# Fitting a nanobody to the surface of CysJ

The surface this nanobody covers is a patch of β-strands bordered by loops and short helical stretches, with a mix of hydrophobic, polar and charged side chains. It belongs to CysJ, the sulfite reductase [NADPH] flavoprotein alpha-component of Buchnera aphidicola subsp. Schizaphis graminum. All structures and outcomes here are computed rather than measured, so real binding may differ.

Target sequence: YKPAVATVLLNQKITGRNSTKDVHHIELDITNSNIVYTPGDALGVWYQNSSQLIKQILKLLSIRISDKVKVKDKIITIFEALKKNFELTTNTKHIIQKYTDVTQNKFLKKIISDNKKLNNYVKKTPLLKMIYDHPKKLSSQQLISILRPLKPRLYSISSSQSEMNDEVHITVGVVKKQISGTIHLGGSSSYLSQFLKIDDSVKIFVEEKSNFRLP

Starting nanobody: QVQLVESGGGMVQPGGSLRLSCAASGFTFSDYLMAWVRRAPGKGPEWVSHISGSGDSTSYADSVKGRFTISRDNAKNTLYLQMNSLKPEDTALYYCVKDLYEWGEGYFSWGQGTQVTVSS

This is the structural model for those sequences.
């Protein structure tokens, strides 16, 4: 709701080296932020897409990292545009429709013509997998036209302000899987787990939800 | 809306056993990996164990391997943790945790926790 800046106090992997899950416990300092949270609230986190994810997408679409695009009223590189402005992990019906229109892909045309097939495809297919399975040379501006704006990601708060009055804690599962020879990285989870270091700043907000519960 | 309700905690002497249960509702239970996470006094969380949606794959922290067994009953929407040969260091608040849908957006959902206390 109201943005604040927090400082990373701790970023600790809490699953074992050989675990099939990579999970991090993250502690954030909210001193002087005026943030108040209660059990059941969620923490919204603004993130940046990783350079690795961006490069994978651009390679599959035959787009040069230095190409320029217009985003609103600014001309910036496609790399910078994808880093801060667009969702690169979540697939949606809108994205699938746009990608199909731009590529004229025959398989995807069949998917979008049947609502049951489309619902199932959205559920099973992250954005990178769709592009990997159905690559096409695109212009940088065509790519921008397909994508949705980047939105902050919500995390369950795992702390109590009565116990930790100047801190908020979250637990982050790292999304990193190999499908068809391609590694799929989560946007927010890889940002929080791999790129944030102790003393780094992160932009956050508290989302009050009656359905959220503090563990 | 997701609800996870843990039960079965209590006080037990070293060497004893307890079985934790977690009743789940508000989602398709068999679609999700489930986990037990514990938090000892003055310590950060520890990922104790997890189990795949089908129940075919399990994983354990080294500290509990051989002593704890995770299981699930997808017909009853219930997750279990059988804890044997309990030690004082197993004393903690134990949380039932629903993992993310494999390819979707989301975050872990947590229960309220059930207290396990191991003391002589």
């Amino acid at each position: 709701y109201k943005p604040a800046v927090a400082t990373v106090l701790l970023n600790q992997k809490i699953t074992g080296r050989n675990s099939t899950k990579d999970v991090h416990h993250i502690e954030l300092d909210i001193t002087n932020s005026n943030i108040v949270y209660t059990p059941g609230d969620a923490l919204g986190v603004w993130y940046q897409n990783s350079s690795q994810l961006i490069k994978q997408i651009l390679k599959l679409l035959s787009i040069r990292i230095s190409d320029k695009v217009k985003v609103k009223d600014k001309i910036i590189t496609i790399f910078e545009a994808l880093k801060k402005n667009f969702e690169l992990t979540t697939n949606t019906k809108h994205i699938i429709q746009k990608y199909t229109d731009v590529t004229q892909n025959k398989f995807l045309k069949k998917i979008i013509s049947d609502n049951k097939k489309l619902n199932n495809y959205v559920k099973k297919t992250p954005l990178l997998k769709m592009i990997y399975d159905h690559p096409k040379k695109l212009s940088s501006q065509q790519l921008i036209s397909i994508l949705r704006p980047l939105k902050p990601r919500l995390y369950s708060i795992s702390s109590s302000q009565s116990e930790m009055n100047d801190e908020v804690h979250i637990t982050v599962g790292v999304v990193k899987k190999q499908i068809s020879g391609t590694i799929h990285l989560g946007g927010s989870s890889s940002y929080l787990s791999q790129f944030l270091k102790i003393d780094d700043s992160v932009k956050i907000f508290v989302e009050e939800k009656s359905n959220f519960r503090l563990p | 809306q997701v609800q996870l309700v843990e039960s079965g905690g209590g006080m037990v002497q070293p060497g004893g056993s307890l079985r934790l249960s977690c009743a789940a509702s508000g989602f398709t239970f068999s679609d999700y990996l489930m986990a037990w996470v514990r938090r000892a006094p003055g310590k950060g969380p520890e990922w104790v164990s997890h189990i795949s949606g089908s129940g075919d794959s399990t994983s354990y922290a080294d500290s509990v391997k051989g002593r704890f067994t995770i299981s699930r009953d997808n017909a009853k929407n219930t997750l279990y943790l059988q804890m044997n040969s309990l030690k004082p260091e197993d004393t903690a608040l134990y949380y039932c945790v629903k993992d993310l849908y494999e390819w979707g957006e989301g975050y872990f959902s947590w229960g309220q926790g059930t207290q396990v206390t191991v003391s002589s």

Residues are numbered sequentially along each chain, not by an antibody scheme. In the starting design, the binder's framework residues P45 and W47 rest against the target's I14 and its neighbors. Binder residues L33, H50 and D99 surround the target's K21, while W103, Y107 and F108 of the CDR3 loop spread over the strands. Each design is made from the running best and compared with it.

## Along CDR3

The first design combines D99M and Y107M, which leave the nanobody a weaker binder in the prediction. D99 forms a salt bridge with the target's K21, whereas the uncharged methionine only leans against that lysine. At binder position 107, methionine keeps the tyrosine's contact with target residues Y155 and S156 but trades L154 for A42 and K209. Losing the charge pair is a plausible cost, though this design cannot separate the two substitutions.

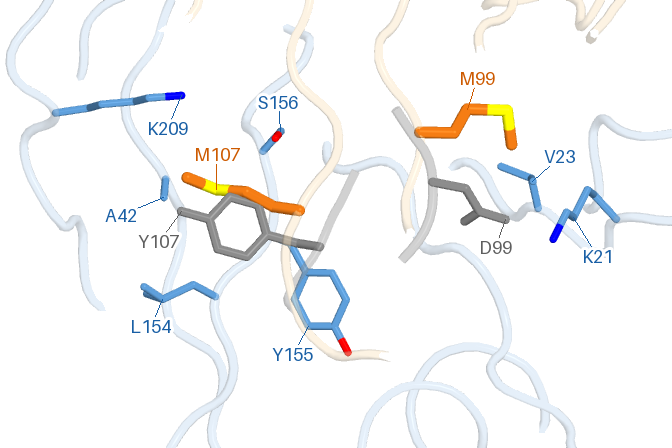
Y107M and D99M near target residues K21, L154, Y155 and S156, with old side chains in gray, new ones in orange and the target's residues in blue. In every panel, a dashed line is a polar contact in that particular model; a bond that most other predictions lack is treated as absent in the text.

In the variant with E102Q and W103Y, the modelled interaction with the target is probably weakened. E102 has no lasting contact, and glutamine only grazes the target's V175. W103 lies against target residues P126, K177 and H184. The smaller tyrosine instead settles by T89, V175, L185 and G186 in a shifted pose, hydrogen bonding to T89 and the backbone of L185. Those bonds may not repay the loss of tryptophan's broad ring, although E102Q could also contribute.

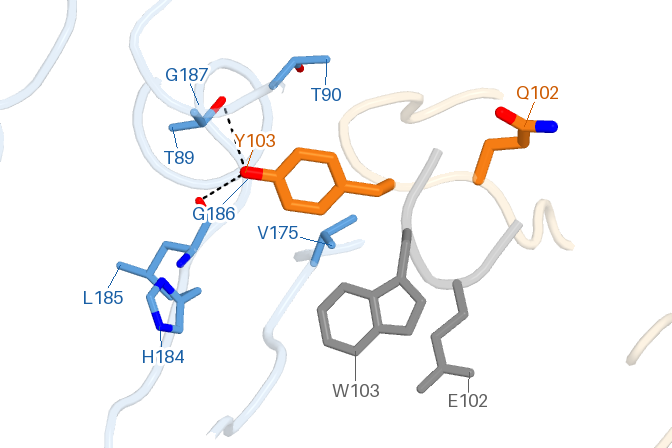
W103Y and E102Q, with target residues including T89, V175, H184 and L185.

D99M alone yields a binder expected to grip the target less firmly than the running best, which is still the starting design. This variant cannot be placed reliably on the target, so its contacts are unknown. It does isolate the substitution, however, and suggests that the acid facing the target's K21 is worth having.

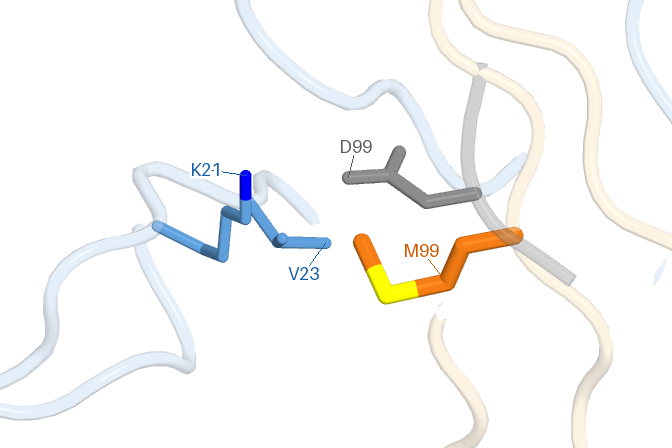
D99M, with target residues K21 and V23.

## CDR2 and the middle of CDR3

Relative to the running best, H50D with D99E strengthens the predicted association. In CDR2, H50 touches the target's K21 and hydrogen bonds to its neighbor T20. Aspartate gives up that bond for a salt bridge to K21, and the longer glutamate at binder position 99 keeps the existing bridge.

The pose also shifts, pairing the binder's R39 with the target's E27 and the backbone of the binder's G104 with that of the target's V175. More negative charge around the lysine is a likely benefit, but neither substitution can be credited alone. Both are carried forward.

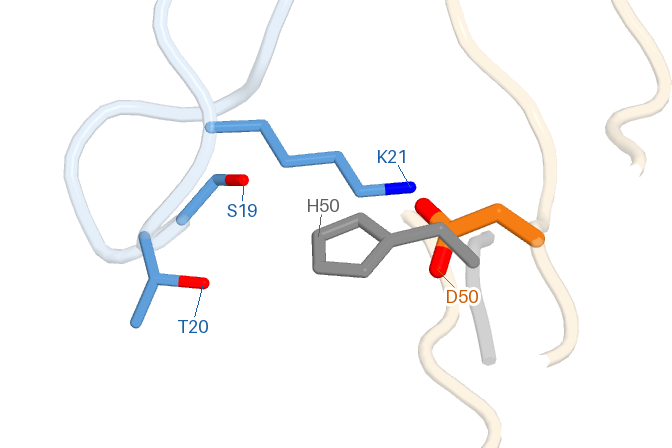
H50D, with target residues S19, T20 and K21.

The variant combining D50H and G104D is predicted to lose a great deal of affinity. Restoring histidine removes an acid from beside the target's K21. In the running best, G104 uses its backbone to hydrogen bond with target residues V175 and S189, and so close an approach may leave little room for aspartate. No dependable structure emerges to check that idea.

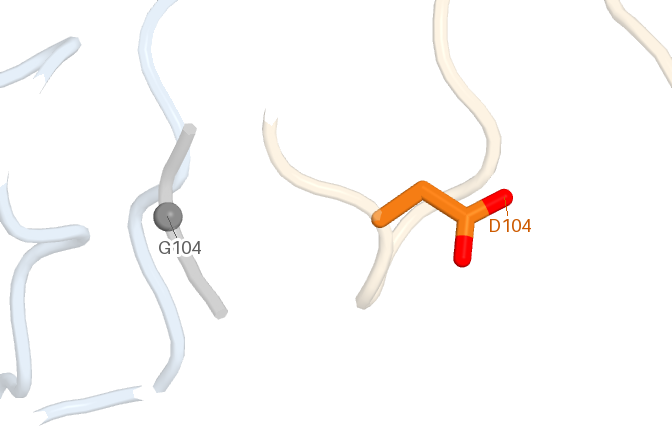
G104D, with the earlier binder laid onto the new pose and no target residue near enough to draw.

Following D50H and E105Q, the nanobody is expected to bind far more weakly. E105 hydrogen bonds to the target's backbone at G187, S188 and S189, and to the S189 side chain. Backbone NH groups at the start of a helical turn generally welcome a negative charge, which glutamine lacks. That could matter here, but the new pose is uncertain and D50 is lost too.

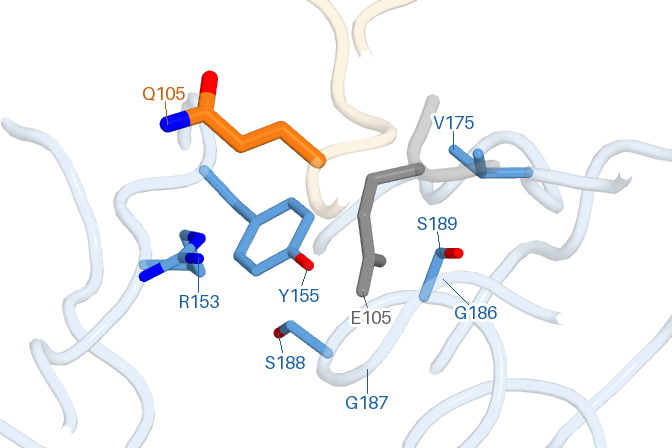
E105Q, with target residues including G186, G187, S188 and S189.

Pairing D50H with G104S leaves a much weaker binder, as modelled. Serine is small and neutral, so an unwelcome charge at binder position 104 cannot explain this result. With no trustworthy pose, the missing salt bridge from D50 and the loss of glycine's flexibility both remain possible causes.

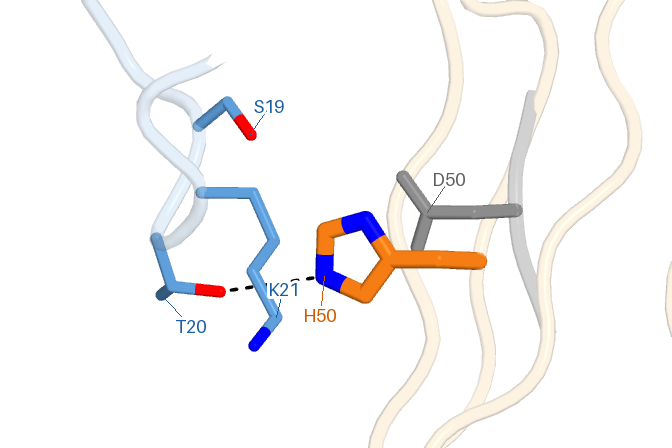
D50H, with target residues S19, T20 and K21.

In the D50H and G104A variant, the computed interaction is greatly weakened. Alanine adds only a methyl group where glycine approaches the target's V175 and S189, yet the binder's placement is again unresolved. Either any side chain is awkward here, or the shared D50H does most of the damage.

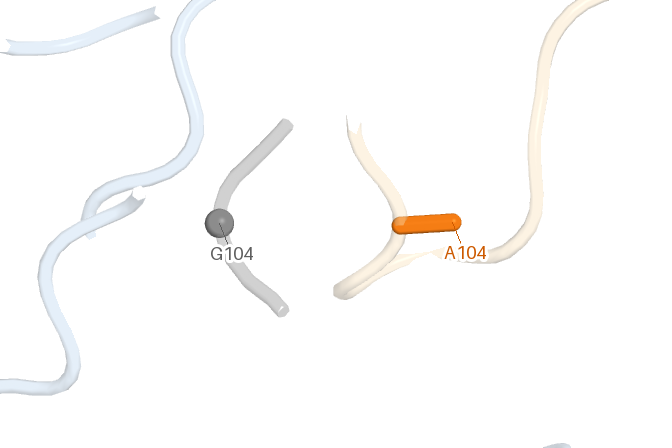
G104A, with the earlier binder overlaid on the new pose and no target residue within drawing range.

D50H with E105M yields a binder predicted to hold the target far less firmly. Methionine cannot reproduce glutamate's hydrogen bonds to the target's G187 to S189 turn, and no reliable pose is found. Every design containing D50H fares this way, so the simplest inference is that D50 matters, leaving the separate costs at positions 104 and 105 unknown. None of these substitutions is kept.

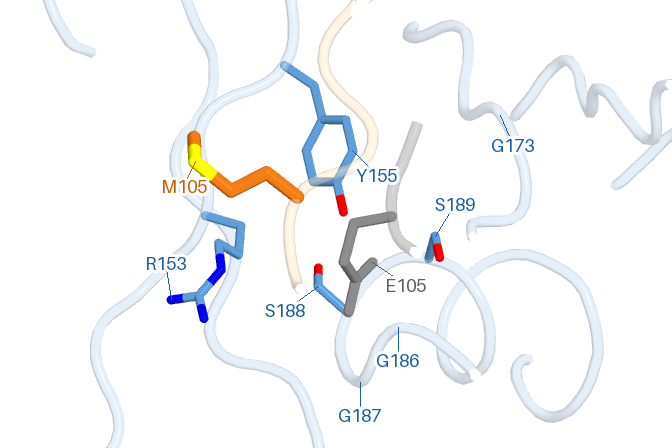
E105M, with target residues including R153, G187, S188 and S189.

## CDR1

Relative to the running best, L33D strengthens the modelled association. Leucine only brushes the target's K21, whereas aspartate forms a salt bridge with it, joining the binder's D50 and E99. E99 now also rests against the lysine. Because this substitution comes alone, it is good evidence that K21 favors acidic surroundings. L33D is carried forward.

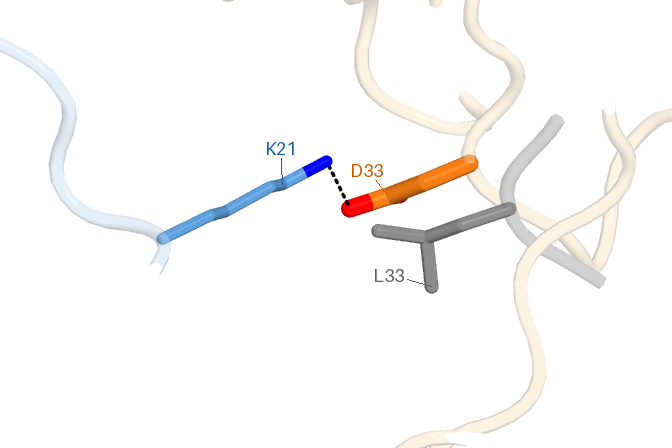
L33D, with the target's K21.

## The flanks of CDR3

The Y107D variant keeps about the same predicted affinity. Tyrosine lies against the target's Y155, and aspartate retains that contact while adding hydrogen bonds to the backbone and side chain of neighboring S156. The pose shifts, however, and the losses include the binder's D50 salt bridge to K21 and its G104 hydrogen bond to S189. Gains and losses seem to cancel, and the running best keeps Y107.

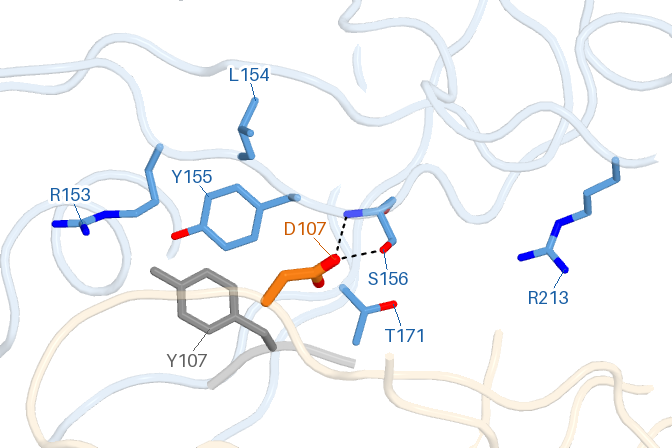
Y107D, with target residues including R153, L154, Y155 and S156.

Following L100Y, the nanobody is expected to bind far more strongly. Leucine makes no consistent contact, while tyrosine reaches P215 at the end of the target sequence. Aromatic rings stack well against proline, which may explain the gain. A hydrogen bond between the binder's R39 and the target's H169 disappears, but the design still becomes the running best.

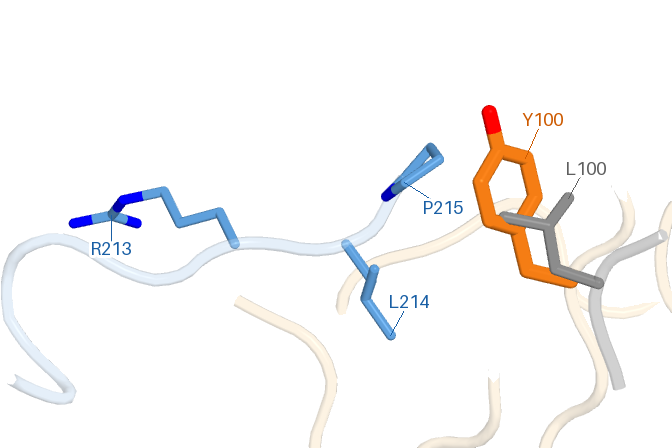
L100Y, with target residues R213, L214 and P215.

Y100V leaves the nanobody a weaker binder by prediction. Valine still touches the target's P215, but offers less surface than tyrosine. Elsewhere, the binder's W47 loses a backbone hydrogen bond to the target's I14, and the binder's Y107 parts from the target's L214, though some other contacts appear. Since both leucine and valine fall short, the flat ring seems to matter more than hydrophobicity alone. Y100 stays.

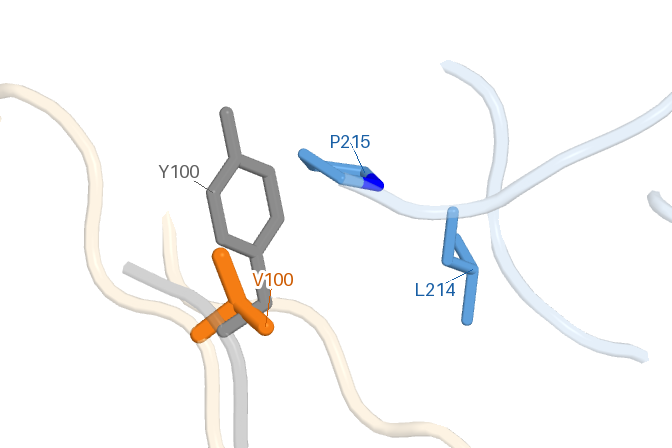
Y100V, with target residues L214 and P215.

In the E99H variant, the predicted interaction is much weakened. Histidine still sits against the target's K21 but makes no salt bridge. The binder's D50 loses its bridge too, and framework residues P45 and W47 lose some of their contact with the target's I14. As with methionine at this position, simply touching the lysine appears to be a poor replacement for matching its charge. E99 is retained.

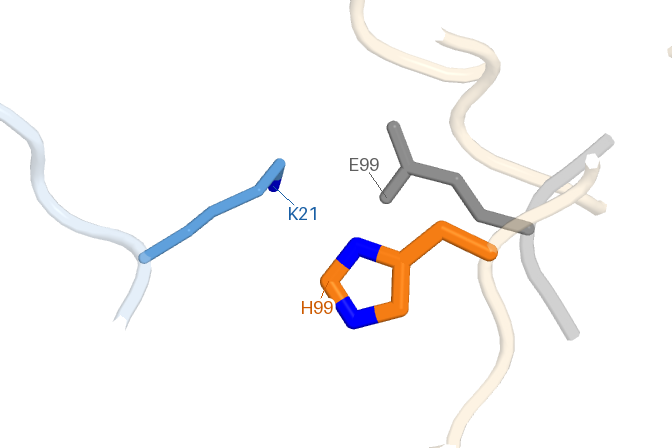
E99H, with the target's K21.

## The whole interface

The best design overall carries L33D, H50D, D99E and L100Y, and is predicted to bind far better than the start.

Its sequence is: QVQLVESGGGMVQPGGSLRLSCAASGFTFSDYDMAWVRRAPGKGPEWVSDISGSGDSTSYADSVKGRFTISRDNAKNTLYLQMNSLKPEDTALYYCVKEYYEWGEGYFSWGQGTQVTVSS

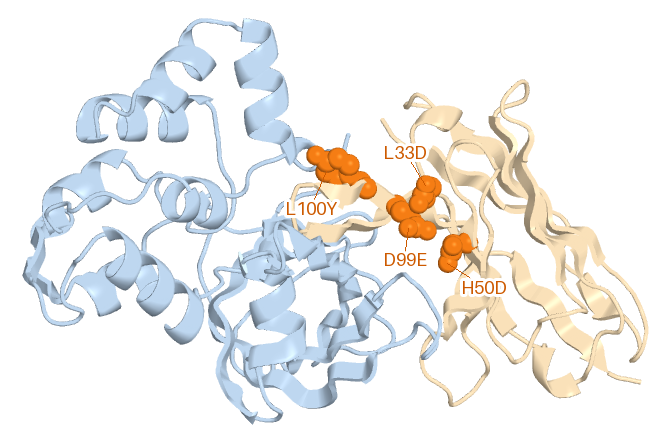
The whole final complex, with the target in pale blue, the binder in pale orange and the side chains that differ from the start as orange spheres.

The predictions favor a binder that surrounds the target's K21 with acids, here D33, D50 and E99, and offers the target's P215 an aromatic ring at position 100. Binder residues P45, W47, F108 and W110 supply packing across the target's I14, V23 and T171 region, although none is varied. Position 107 looks more forgiving, with tyrosine and aspartate doing about equally well.

More tentatively, the predictions favor keeping the binder's broad W103 against the target's P126 and K177, and its small G104 and acidic E105 by the target's G187 to S189 turn. Each of these changes only alongside another substitution. What the predictions most clearly disfavor is replacing an acid beside the target's K21 with methionine or histidine, or putting an aliphatic side chain such as leucine or valine in place of the ring at binder position 100.